# Refining a minibinder against an ETS domain-containing protein

The binder covers a surface formed by two helices, a strand and the adjoining loops of its target, an ETS domain-containing protein from Protostomia. The structures here are computed, and every binding outcome is inferred from them rather than measured.

Target sequence: GQIQLWQFLLELLSDCGNSSCITWEGTNGEFKMIDPDEVARRWGERKSKPNMNYDKMSRALRYYYDKNIMTKVHGKRYAYKFDFAGLAQTMQPATVDPVINA

Starting binder, 94 residues: RKKIIRRIVKLIRKMEKSKDKQVQKLIKIHKSMMANALGDIKAEELDKLSDKEKEEKMEEYLEKAPGGFLDMLRLLAKVAGEEKEMNELIKELQ

The binder's helix 2 lies across target L10, S14 and W24. Its helix 5 runs along the target stretch from F84 to A94, and the region leading into that helix meets target T27 and N28. Each step makes one or more substitutions in the baseline, the best design so far, and is compared with it.

## Step 1: N36H

Binder N36, in helix 2, rests against target W24 and hydrogen-bonds to the backbone of target G26. Looking at N36H, the predicted binding verdict is favorable.

Histidine keeps these interactions and adds a hydrogen bond to the W24 backbone, while binder A37 and K64 pick up target T27. A flat, polar ring probably suits a site that offers both an aromatic side chain and exposed backbone. N36H enters the baseline.

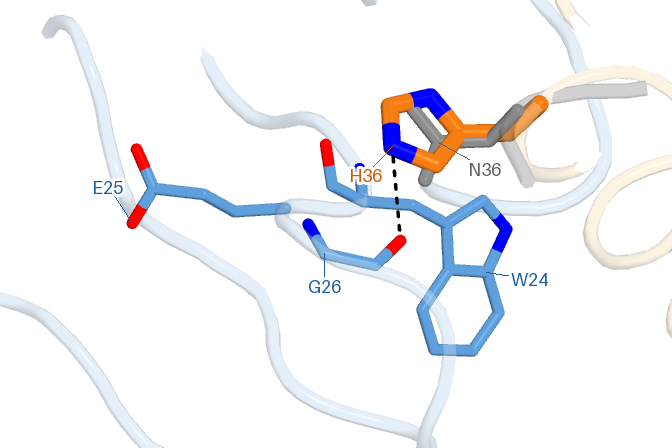
Binder N36H beside target W24, E25 and G26, with the old side chain in gray, the new one in orange and target residues in blue. Throughout, dashed lines are the polar contacts of just the one model drawn; the text goes by what most predictions agree on, which may be fewer bonds.

## Step 2: G68E/M72R

In helix 5, binder G68 hydrogen-bonds through its backbone to target N28, and binder M72 leans on target F84. Given G68E/M72R, the binder will likely bind the target far worse.

E68 touches N28 without the hydrogen bond, R72 still meets F84, and binder K64 loses its bond to target T27. Crowding the loop or placing a charge beside a phenylalanine could each be costly, but the two effects cannot be separated. The baseline stays.

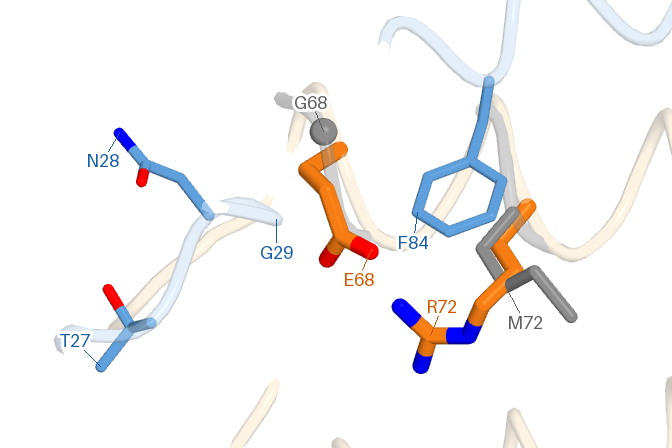
Binder G68E/M72R with target T27, N28, G29 and F84.

## Step 3: L75N

Binder L75, in helix 5, sits among target L87, A88 and M91. Predicted binding after L75N is reduced.

Asparagine retains only M91, and the binder shifts. Binder K25 and K28 form salt bridges with target E11 and D15, but binder H36 loses its hydrogen bonds. A small polar side chain seems a poor match for this greasy patch, and L75 is kept.

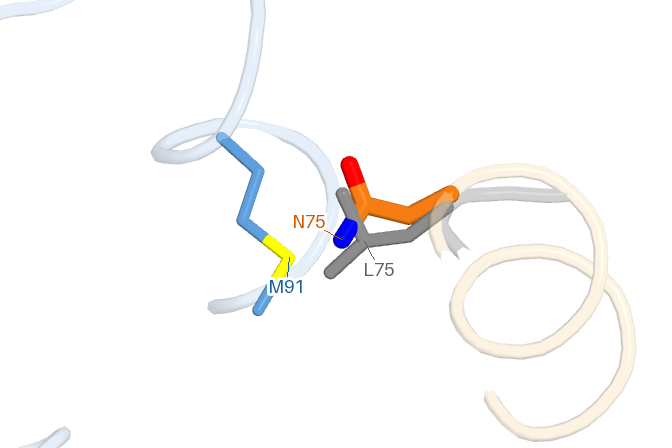
Binder L75N near target M91, with the old binder laid onto the new pose.

## Step 4: I29V/A37S

In helix 2, binder I29 contacts target L10, and binder A37 contacts target T27. With I29V/A37S, the binder's predicted affinity rises.

V29 touches target W24 as well as L10, while S37 only grazes T27 and binder K64 loses its bond there. The smaller valine may let the helix settle more comfortably, though neither substitution can be credited alone. Both join N36H in the baseline.

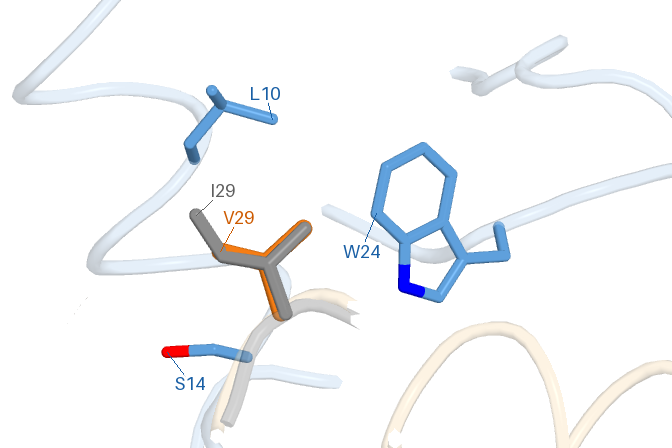
Binder I29V with target L10, S14 and W24.

## Step 5: H36L

Binder H36 lies against target W24 and hydrogen-bonds to the backbone of target G26. For H36L, the computed verdict is strongly unfavorable.

The binder can no longer be placed reliably, so there are no new contacts to read. Leucine's side chain cannot form hydrogen bonds, which plausibly matters next to exposed backbone. H36 stays.

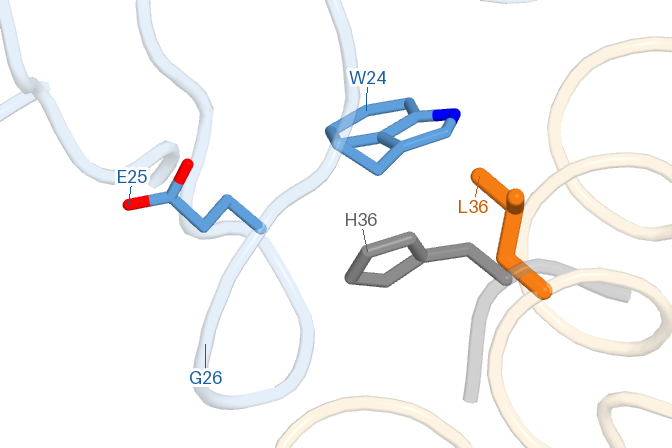
Binder H36L with target W24, E25 and G26.

## Step 6: K28N/H36L

Binder K28, in helix 2, touches target S14, and binder H36 engages target W24 and G26. If the binder is given K28N/H36L, it is expected to bind much less well.

Again no dependable arrangement emerges. H36L has this effect by itself, so all we learn about K28N is that it provides no rescue. Neither is kept.

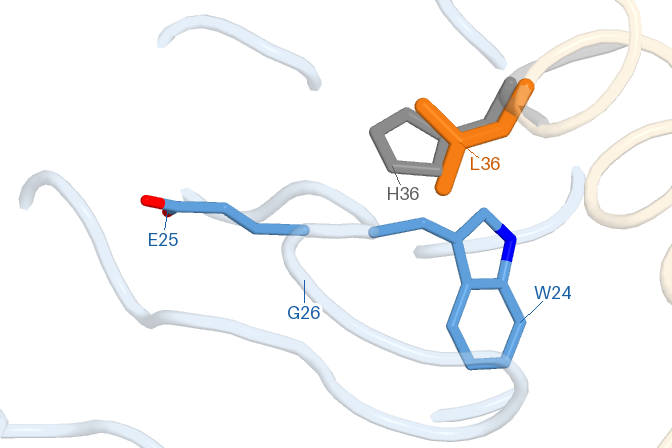
The H36L substitution in this binder variant, with target W24, E25 and G26.

## Step 7: S32Y

Binder S32, in helix 2, nestles against target S14 and hydrogen-bonds to target W24. Modelled binding after S32Y is sharply reduced.

The binder's position becomes uncertain. Serine offers a hydroxyl in very little space, and tyrosine probably cannot fit where the two proteins come so close. S32 remains.

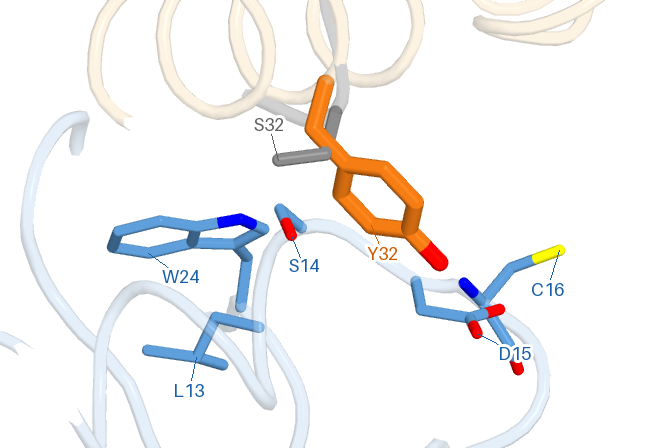
Binder S32Y with target L13, S14, D15, C16 and W24.

## Step 8: D71M

Binder D71, in helix 5, contacts target F84 and A85. When it is modified through D71M, the binder's predicted affinity falls steeply.

Methionine keeps A85 but loses F84. Hydrophobic neighbors evidently do not guarantee that a hydrophobic substitution helps, and aspartate's short reach or its charge may be what suits this spot. The baseline is unchanged.

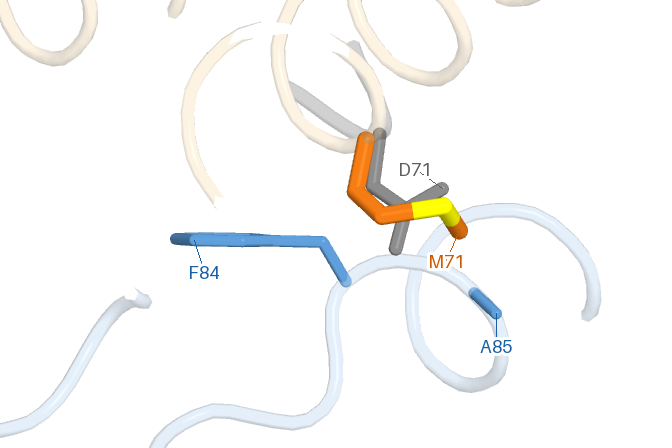
Binder D71M with target F84 and A85.

## Step 9: L75K/K78Y

Binder L75 contacts target L87, A88 and M91. One turn along, binder K78 touches A88 and hydrogen-bonds to its backbone. Looking at L75K/K78Y, the predicted verdict is heavily unfavorable.

Neither new residue holds a lasting contact, the binder moves, and its D71 comes away from target F84. Putting a charge on the hydrophobic patch and removing the lysine's hydrogen bond may both contribute. The pair is dropped.

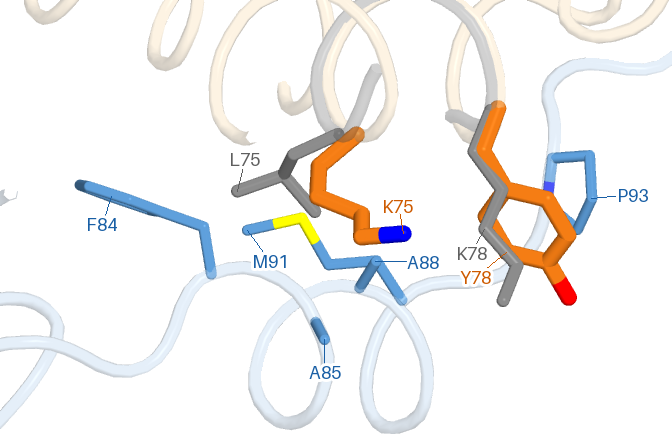
Binder L75K/K78Y with target F84, A85, A88, M91 and P93, the old binder laid onto the new pose.

## Step 10: L75V

Binder L75 occupies the patch formed by target L87, A88 and M91. Given L75V, the binder will likely bind the target worse.

Valine keeps these partners and also touches target F84, so the contacts alone do not explain the decline. It may fill the space less well, and branching close to the backbone makes it less suited to a helix. Leucine is retained.

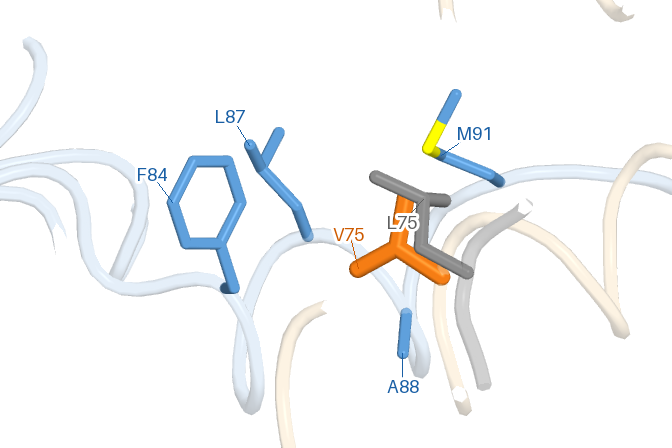
Binder L75V with target F84, L87, A88 and M91.

## Step 11: M33E

Binder M33, in helix 2, spans target W24 and F84. Predicted binding after M33E is greatly reduced.

Glutamate keeps W24 but loses F84. It hydrogen-bonds to the backbone of target G29, and binder Y61 gains a bond to target N28. These additions probably cannot repay the cost of burying a charge where methionine linked two aromatic rings. M33 stays.

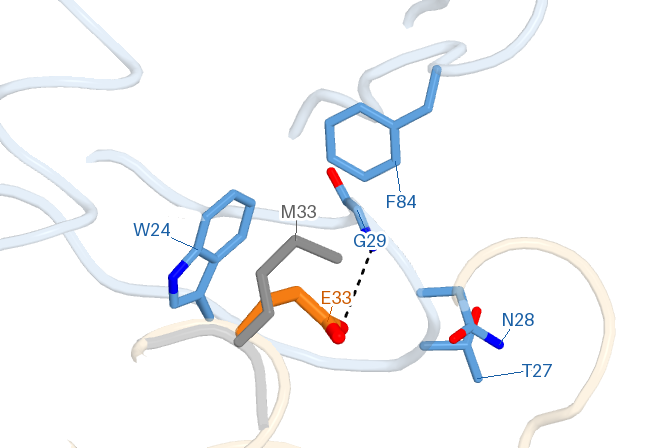
Binder M33E with target W24, T27, N28, G29 and F84.

## Step 12: D71K

Binder D71 sits against target F84 and A85. With D71K, the binder's computed affinity drops a long way.

Like methionine, lysine touches A85 and misses F84. Both are long and lack a negative charge, so length, charge or both could be responsible. The substitution is set aside.

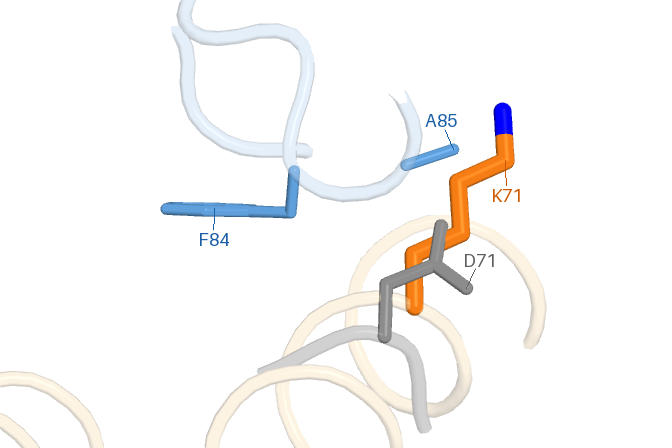
Binder D71K with target F84 and A85.

## Step 13: V29Q

Binder V29 contacts target L10 and W24. For V29Q, the modelled verdict is strongly unfavorable.

No trustworthy placement is found for the binder. Isoleucine and valine are both accommodated here, which suggests that this nonpolar site has little use for a longer, polar amide. V29 is kept.

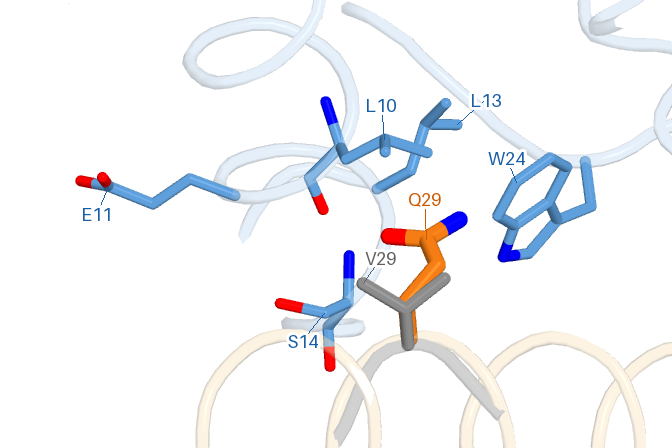
Binder V29Q with target L10, E11, L13, S14 and W24, the variant laid onto the earlier design's pose.

## Step 14: D71E/L75Y

Binder D71 meets target F84 and A85, and binder L75 meets target L87, A88 and M91. If the binder is given D71E/L75Y, it is predicted to bind far worse.

Both positions keep their partners, and Y75 also reaches target W6. However, binder K28 leaves target S14, and binder K78 no longer rests against A88. The extra bulk may disturb the fit nearby, although either substitution could be responsible. Neither is carried forward.

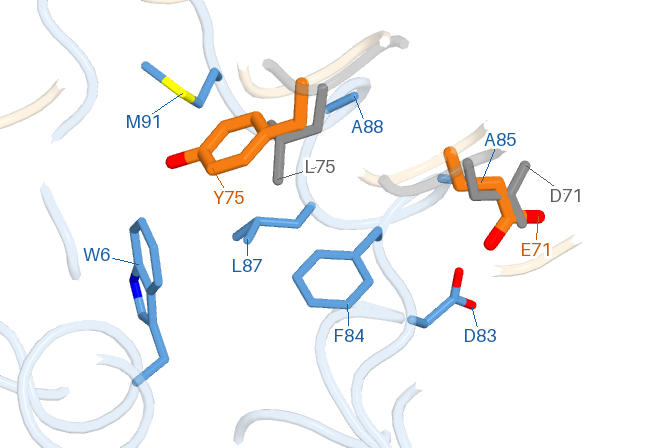
Binder D71E/L75Y with target W6, D83, F84, A85, L87, A88 and M91.

## Step 15: H36I

Binder H36 combines contact with target W24 and a hydrogen bond to the backbone of target G26. Expected binding after H36I is much reduced.

Isoleucine still touches W24, but the hydrogen bond is gone. Together with the leucine result, this suggests that position 36 needs a polar group for the target backbone. Histidine remains.

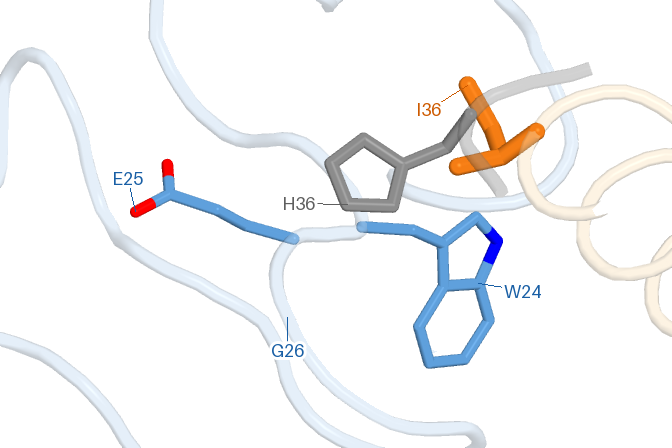
Binder H36I with target W24, E25 and G26.

## Step 16: P66R

Binder P66, in the loop before helix 5, has no persistent contact with the target. When the binder is modified through P66R, its predicted affinity rises.

R66 lies against target T27 and N28 and forms a backbone-to-backbone hydrogen bond with T27. The backbones of binder K64 and G67 also bond to T27 and N28, respectively. Farther away, binder S32 gains a bond to the backbone of target L13, while binder V29 loses target W24.

Proline has a constrained backbone and no amide hydrogen, so replacing it probably helps the two loops pair up. The benefit may owe as much to removing proline as to adding arginine. P66R enters the baseline.

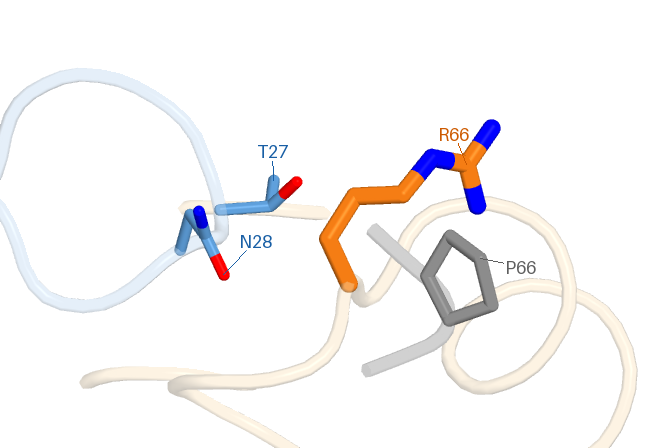
Binder P66R with target T27 and N28.

## Step 17: L75V

In the baseline that now carries R66, binder L75 still contacts target L87, A88 and M91. Looking at L75V in this setting, the predicted verdict is unfavorable.

Valine gains target F84 but loses L87, and binder K78 no longer leans on A88. The same outcome in two backgrounds supports the idea that leucine's reach and shape fit better. L75 stays.

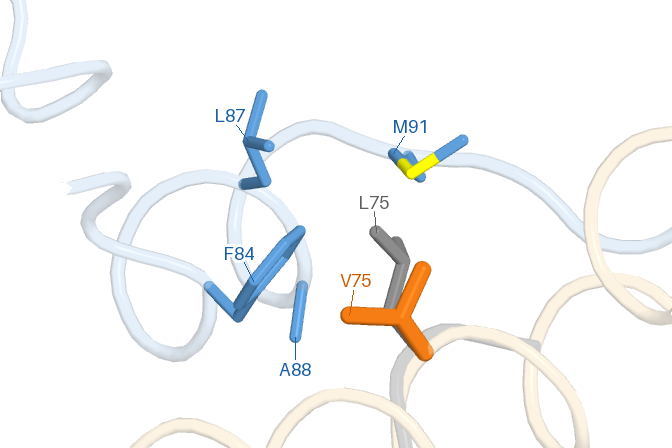
Binder L75V with target F84, L87, A88 and M91.

## Step 18: A65H

Binder A65, in the loop beside R66, only brushes target T27. Given A65H, the binder will likely bind the target much worse.

Histidine finds no stable partner. Binder K64 and R66 lose their backbone bonds to T27, and binder S32 loses its bond to target L13. The larger side chain probably upsets the loop's shape, showing how a residue with little direct contact can still matter. A65 is retained.

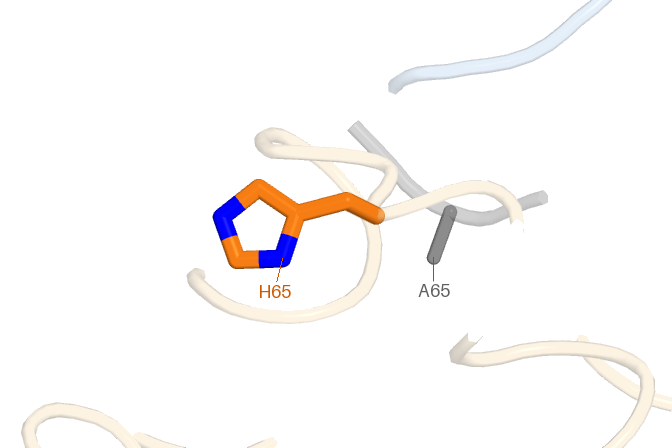
Binder A65H, with the old binder laid onto the new pose and no target residue close enough to be drawn.

## The resulting design

The best design comes from step 16 and carries I29V/N36H/A37S/P66R. It is predicted to bind far better than the starting binder, and its interface is modelled with confidence.

Final binder sequence: RKKIIRRIVKLIRKMEKSKDKQVQKLIKVHKSMMAHSLGDIKAEELDKLSDKEKEEKMEEYLEKARGGFLDMLRLLAKVAGEEKEMNELIKELQ

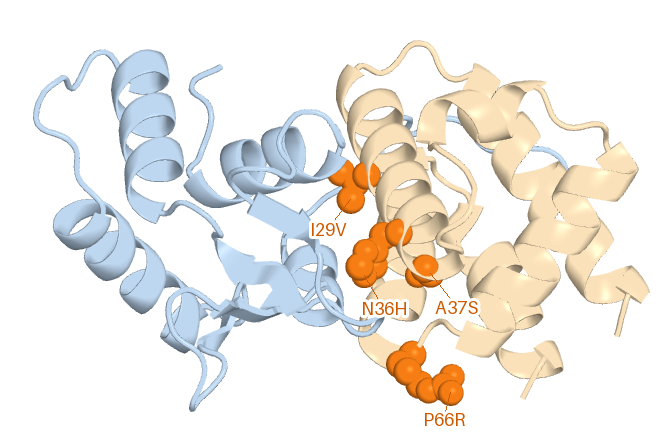
The whole final complex, with the target in pale blue, the binder in pale orange and the side chains that differ from the start as orange spheres.

## What this target wants from a binder

Along binder helix 2, the predictions favor a compact hydrophobic residue at 29 against target L10, a small hydroxyl at 32 between target S14 and W24, and methionine at 33 across target W24 and F84. Position 36 does best with histidine, which can both lie against W24 and hydrogen-bond to the backbone of target G26.

At the target's T27 and N28, they favor backbone hydrogen bonding from binder K64, R66, G67 and G68, with alanine at 65 and arginine in place of proline at 66. Binder F69 also rests against this loop and target W24.

Along binder helix 5, they favor aspartate at 71 beside target F84 and A85, and leucine at 75 against target L87, A88 and M91. Binder M72 covers F84, K78 bonds to the target backbone, and V79 contacts target M91 and A94, though none of these three is tested alone.

The predictions argue against polar or charged replacements at binder positions 29, 33 and 75, bulk at 32 and 65, purely aliphatic side chains at 36, and long side chains at 71. Even the modest change from leucine to valine at 75 is disfavored, so shape appears to count alongside chemistry.